# Side-chain preferences at a nanobody interface with a DUF86 protein

The target is a DUF86 domain-containing protein from unclassified Betaproteobacteria. Its site is largely helical, with adjoining loops, and mixes aliphatic side chains with charged ones.

Target sequence: MVDRDVVLRKSEAIEHHTSRLRDKMPVQAAALEANESLLNDVCFDLLQAVQACIDLAVHACTHEALGVPSSPSTAFALLANHGVIEAPLADRLSRAAGLRNIIVHRYTDLAASKLADAINAGLTDLDDFAAALRARAGTRHAQ

Starting nanobody (VHH): QVQLQESGGGLVQPGGSLRLSCAASGTFSGFLSAGWYRQAPGKERELVASISFGDKIKYAESVEGRFTISRDNVKNTLYLQMNSLKPEDTAMYYCRDELIDSWGQGTQVTVSS

Predicted complex (target, then binder):
């Protein structure tokens, strides 16, 4: 069983950072290229939101006894294989985890237009994941 | 260091099919935004197909309905299924990871009788 307090705390972290990103939407490639402070702020919020999704996914796998994930992608896939989230969402969240890794390790290589596209396309997926886990915690908490 | 390697090119008759693959080496989270490009002799490199982070797909008009781009983020591989091939499709085909602007070395596709 997922821990309700952990789910709520991680969901709030996700929503805090996606709210900050949403306040900047649509994220413009030209703005990111022209403003290093904005680029850093956007990357920080994205990293934090995605990391909270990863932490929540790992927590759910462990507390629902779905398996021990070896990677963020494996965690999302396990959730999908057990019906916690839909497979297309798991695929997109796995791509978001990949983007987090690129930001952390290859920051200077990022194409601003593609980063902007990824943020504008992916924000809803992060919120949808938080909502799915929050709903699961509410339903299963009564046990 | 990222290296992209295309495969699956070759000689094929008009109307035939080929499936191109592009593999990323190392611990690379590849093809989060990616595309296939081609360059025929004497012509500029042109976009053939692209797939965005959000799964938005674009095709060149000349290949729409005949080519299909796809990716497998678990295998870290990008694909191009090429059906109903025409002599005009003869070119060097390149994969590109558009997020980090990295290119493969290319694979030759030749369509002739």
């Amino acid at each position: 069983m997922v821990d309700r307090d952990v789910v709520l705390r991680k969901s709030e972290a996700i929503e805090h950072h996606t709210s900050r990103l949403r306040d900047k939407m649509p994220v413009q490639a030209a703005a990111l290229e022209a403003n290093e402070s904005l680029l850093n702020d956007v990357c920080f919020d994205l990293l934090q939101a995605v990391q909270a999704c990863i932490d929540l996914a790992v927590h759910a796998c462990t507390h629902e006894a779905l398996g021990v994930p070896s990677s963020p992608s494996t965690a999302f896939a396990l959730l999908a294989n057990h019906g916690v989230i839909e497979a297309p969402l798991a695929d997109r969240l796995s791509r978001a985890a990949g983007l987090r890794n690129i930001i952390v390790h290859r920051y200077t290589d990022l194409a601003a237009s593609k980063l902007a596209d990824a943020i504008n396309a992916g924000l809803t997926d992060l919120d949808d994941f938080a909502a799915a886990l929050r709903a699961r915690a509410g339903t299963r908490h009564a046990q | 260091q990222v290296q992209l390697q295309e495969s699956g090119g070759g000689l094929v008759q008009p109307g035939g099919s080929l499936r191109l693959s592009c593999a990323a080496s190392g611990t690379f989270s590849g093809f989060l935004s990616a595309g296939w490009y081609r360059q025929a002799p004497g012509k500029e490199r042109e976009l053939v197909a692209s797939i965005s982070f959000g799964d938005k797909i674009k095709y060149a008009e000349s290949v729409e309905g005949r080519f299909t781009i796809s990716r497998d983020n678990v295998k870290n591989t990008l694909y191009l299924q090429m059906n109903s091939l025409k002599p005009e499709d003869t070119a060097m085909y390149y994969c590109r990871d558009e997020l980090i602007d990295s290119w493969g070395q290319g694979t030759q596709v030749t369509v002739s009788s």

All structures here are computed models, so every effect on binding is a prediction, not a measurement. Numbering is sequential along each chain. Each design is made from, and compared with, the current lead, initially the starting nanobody.

## The CDR loops against the helical face

The first design places L99->E in CDR3, where the leucine lies against target L99, I102, L110 and K114 and shares a backbone hydrogen bond with A111. Predicted binding is greatly reduced, and no reliable pose emerges. In this arrangement, the largely nonpolar patch probably accommodates a carboxylate poorly.

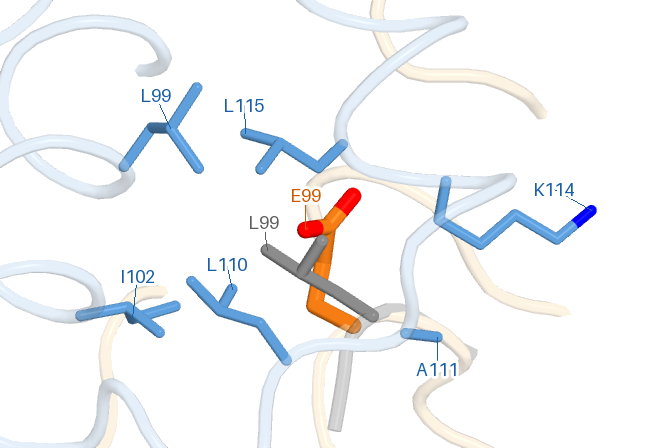
Binder L99->E laid onto the earlier pose, with the old side chain gray, the new one orange and target residues, including L99, I102, L110 and K114, blue. In every panel, a dashed line is a polar contact in that particular model; the text goes by what most predictions agree on, which may be fewer bonds.

In CDR1, S33->F replaces a serine touching target K114. Predicted binding is essentially unchanged. The ring reaches target D117 as well as K114, but binder E98 loses its salt bridge to that lysine, so gain and loss may cancel.

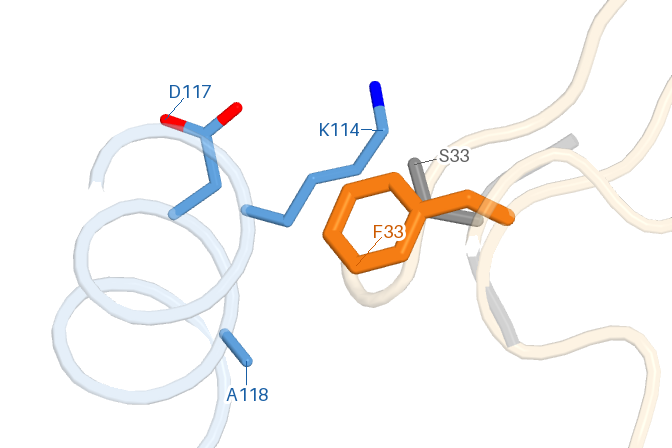
Binder S33->F beside target K114, D117 and A118.

The combination F28->D + S33->Y + D55->E + I100->K alters residues that, respectively, graze target R106, touch K114, pair with R95 and rest on D109. Predicted binding stays about the same. In a shifted pose, Y33 hydrogen-bonds to target D117 and the K114 backbone, and E55 keeps the R95 salt bridge. Binder D28 and K100 make only marginal contact and E98 loses its salt bridge; the individual effects cannot be separated.

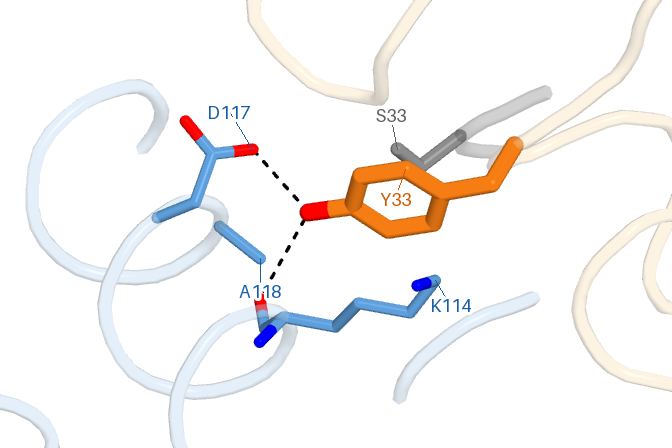
Binder S33->Y with target K114, D117 and A118.

Alone, F28->E removes the ring that brushes target R106. The calculation is indifferent to it. The glutamate finds no consistent partner, suggesting that this position contributes little in the starting pose.

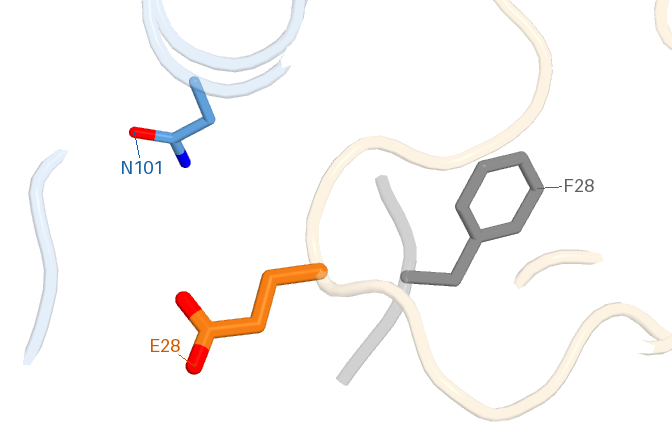
Binder F28->E near target N101, with the old binder laid onto the new pose.

In CDR2, F53->L replaces a residue that contacts target R95, A96, L99 and A118 and makes a backbone hydrogen bond to R95. The design is a far poorer predicted binder and cannot be placed with confidence. Leucine is also hydrophobic, so this surface plausibly needs the breadth of an aromatic ring.

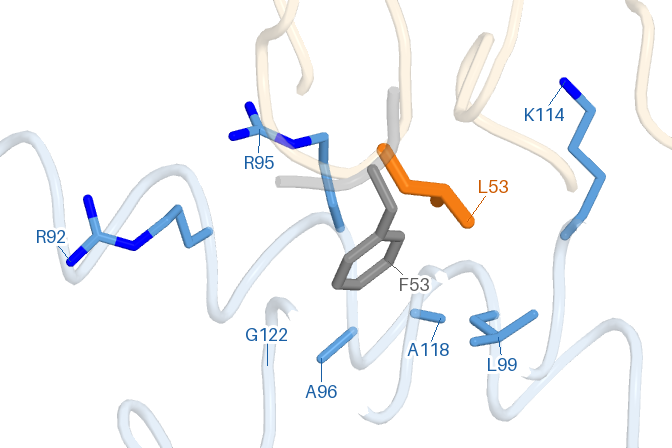
Binder F53->L among target R95, A96, L99 and A118.

The substitution L32->V shortens a CDR1 side chain lying across target R95, G98, L99 and I102. Predicted binding is improved, and this design becomes the current lead. Valine retains the first three contacts, while binder I100 picks up target I102 and binder F53 trades target L99 for G122. The compact side chain may let the neighboring loops settle more favorably.

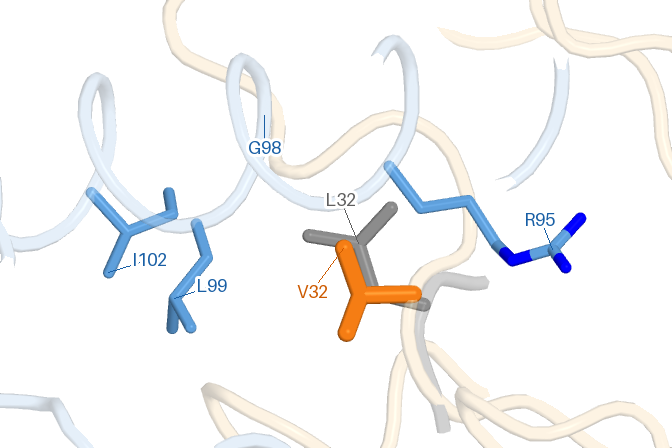
Binder L32->V against target R95, G98, L99 and I102.

## Around target K114 and I102

With V32 carried forward, S33->W exchanges the serine beside target K114 for the largest aromatic residue. This is predicted to impair binding. The indole meets target K114 and A118, but binder E98 loses its salt bridge and binder L99 its backbone hydrogen bond to target A111. Designs with smaller rings lost the same salt bridge at no net cost, so the further disturbance of CDR3 may be what matters.

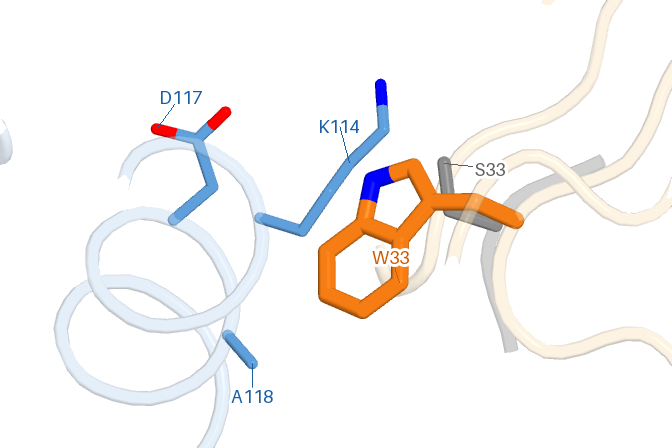
Binder S33->W beside target K114, D117 and A118.

The substitution S29->L enlarges a CDR1 serine that now touches target I102. It is strongly disfavored by the calculation, which yields no dependable pose. There may be too little room for leucine so close to the helix.

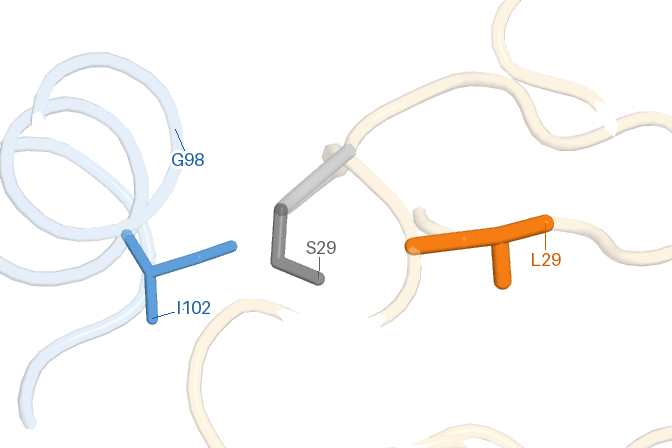
Binder S29->L laid onto the earlier pose, near target G98 and I102.

In CDR3, E98->Q neutralizes the glutamate that forms a salt bridge with target K114. The design is expected to be a weaker binder. Glutamine still lies against the lysine but cannot form the ion pair, and its similar size points to charge as the useful property.

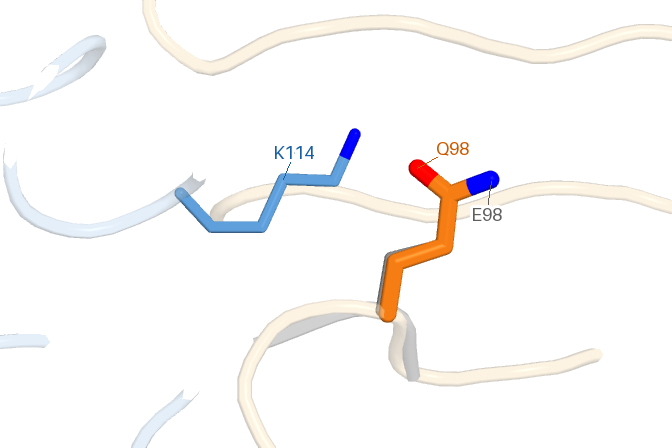
Binder E98->Q opposite target K114.

The substitution L99->D puts a short acid in place of the binder leucine that contacts target L99, I102, L110 and K114. Predicted binding is sharply reduced, with no trustworthy pose to inspect. As with the lone glutamate substitution, lost nonpolar packing and the cost of desolvating a charge are likely causes.

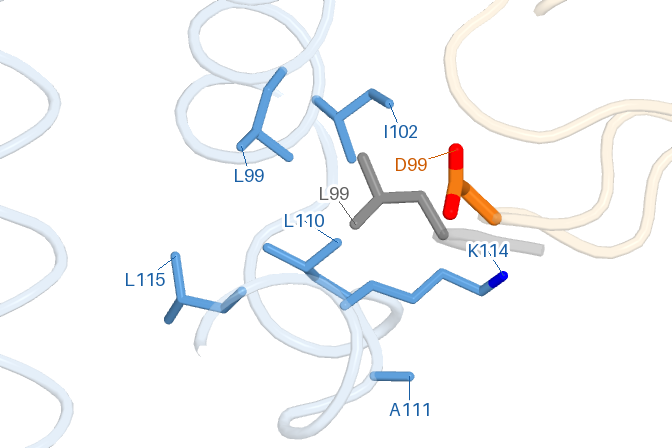
Binder L99->D among target L99, I102, L110 and K114.

One position along, I100->F replaces an isoleucine resting on target I102, R106 and D109. The result is a much poorer predicted binder whose placement is uncertain. A rigid ring may fit badly here, although there are no contacts to confirm this.

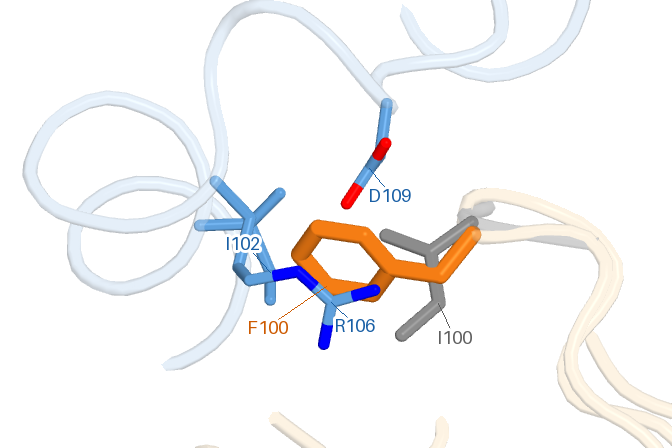
Binder I100->F laid onto the earlier pose, with target I102, R106 and D109.

With E98->Y, an aromatic residue replaces the acidic partner of target K114. Predicted binding is greatly reduced. Tyrosine touches the lysine without a salt bridge, binder S33 loses contact with it, and binder L99 parts from target L99 and L110. Disrupted packing on top of the lost charge could explain why the penalty exceeds that of glutamine.

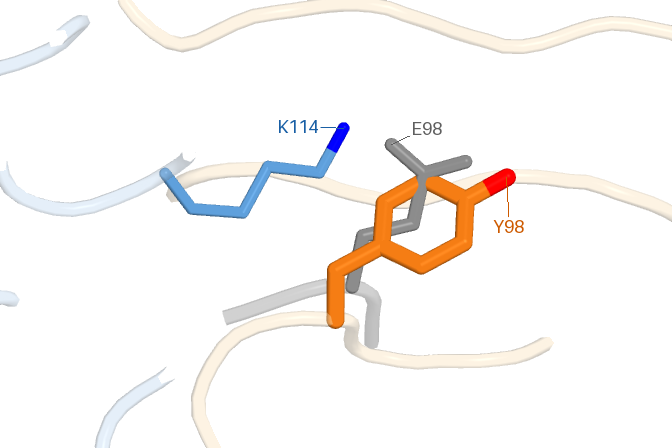
Binder E98->Y opposite target K114.

## The CDR1 edge near target G98

The substitution S29->T adds a methyl group to the serine next to target I102. The calculation favors it, and T29 joins V32 in the current lead. Threonine keeps the I102 contact, while binder T27 gains target N101 and binder F28 gains S94 and G98, although CDR3 gives up some packing. A small branched residue may position the loop without the crowding suspected for leucine.

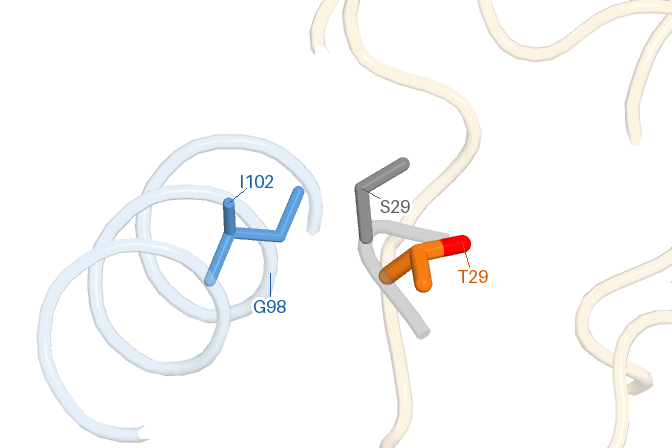
Binder S29->T near target G98 and I102.

Next, F28->W enlarges a residue that now lies on target S73, S94 and G98 and makes a backbone hydrogen bond to N101. Predicted binding is reduced. Tryptophan preserves these interactions and adds target A97, while binder T27 loses its packing against N101. The contacts offer no clear explanation.

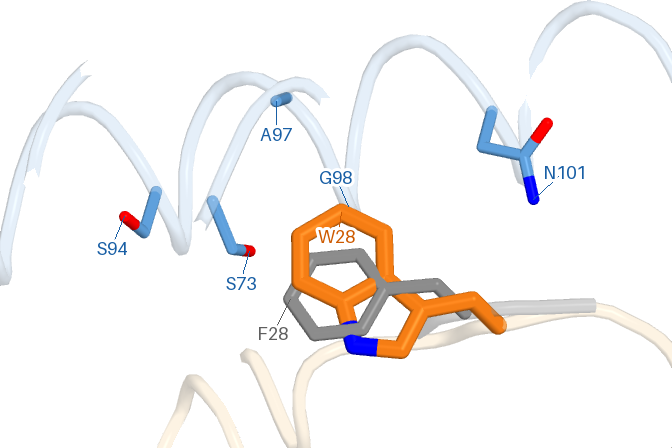
Binder F28->W with target S73, S94, A97, G98 and N101.

## The surface spanning target R95 and D117

The design F28->E + S33->F + F53->Y + L99->E involves all three CDRs. Beforehand, F28 sits on target S73, S94 and G98; S33 on K114; F53 on R95, A96, A118 and G122; and binder L99 on I102, L110, K114 and L115. The combination is expected to be a stronger binder and becomes the current lead.

The pose shifts, bringing E28 against target S71, while F33 touches K114. Binder Y53 keeps an aromatic ring on the helical face and makes backbone hydrogen bonds with target R95 and D117. Binder E99 contacts target I102, makes a backbone hydrogen bond to R106 and forms a salt bridge with K114. This charge pairing in a new geometry may explain why a substitution so damaging alone is accepted here, but no single change can be credited with the gain.

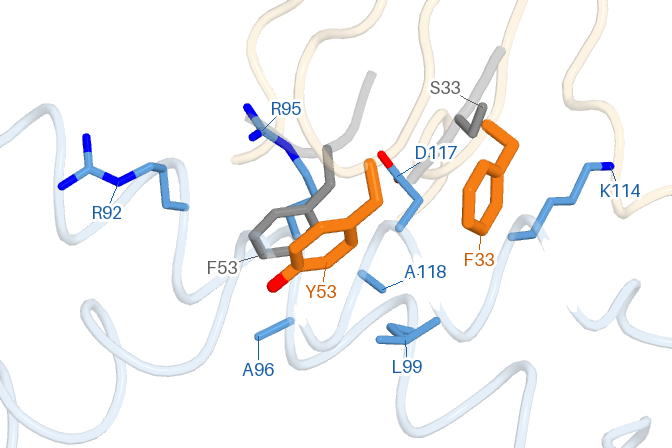
Binder F53->Y and S33->F with target R95, A96, L99, K114, D117 and A118.

The set E28->F + F33->T + Y53->F + E99->L restores three earlier residues and puts threonine at position 33. The outgoing residues engage, in order, target S71, K114, the surface between R95 and D117, and the group of I102, R106 and K114. The calculation strongly disfavors this design. The pose shifts again: T33 touches target K114 and binder L99 regains L110 and A111, but F28 only skims the surface and V32 loses R95 and I102. Losing the bonds from Y53 to target D117 and from E99 to K114 may contribute, though no substitution is isolated.

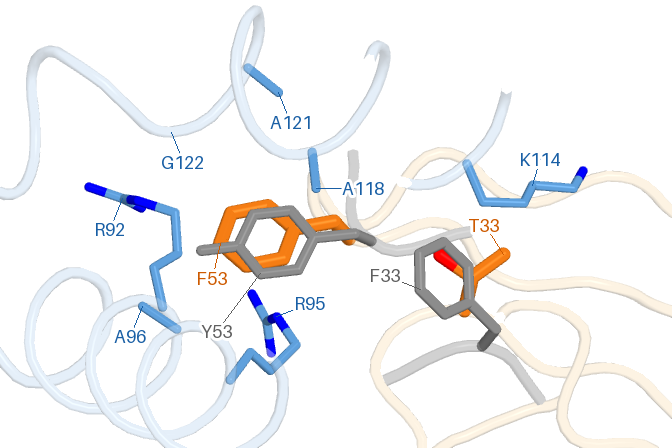
Binder Y53->F and F33->T with target R95, A96, K114, A118 and G122.

## The interface as a whole

The best design carries F28->E + S29->T + L32->V + S33->F + F53->Y + L99->E. It is a far better predicted binder than the starting nanobody, and its interface is modeled with confidence.

Final sequence: QVQLQESGGGLVQPGGSLRLSCAASGTETGFVFAGWYRQAPGKERELVASISYGDKIKYAESVEGRFTISRDNVKNTLYLQMNSLKPEDTAMYYCRDEEIDSWGQGTQVTVSS

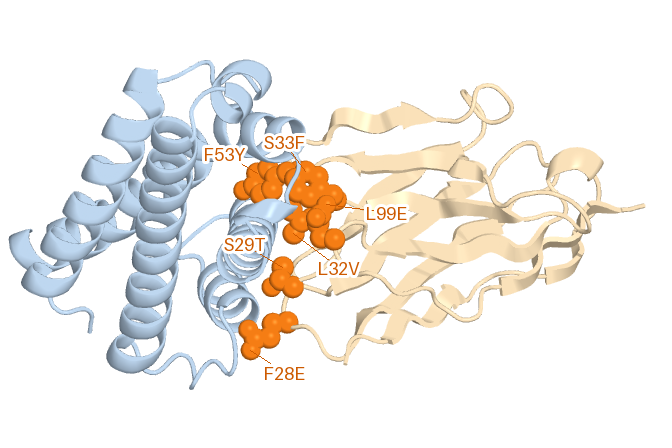
The whole final complex, with the target pale blue, the binder pale orange and side chains that differ from the start as orange spheres.

The predictions favor compact CDR1 residues, threonine at 29 and valine at 32, against the helix around target G98, together with an aromatic ring at 53 over target R95, A96, L99 and A118. Complementary charges surround this center. Binder E98 and E99 pair with target K114, binder D55 with R95, and binder K56 with D117, with the clearest single-substitution evidence supporting the acid at 98.

The calculation disfavors leucine at binder positions 29 and 53, tryptophan at 28 and 33, phenylalanine at 100, and neutral replacements for E98. At binder position 99 it prefers leucine to an acid introduced alone, and accepts glutamate only alongside E28, F33 and Y53, in a pose where its charge meets target K114.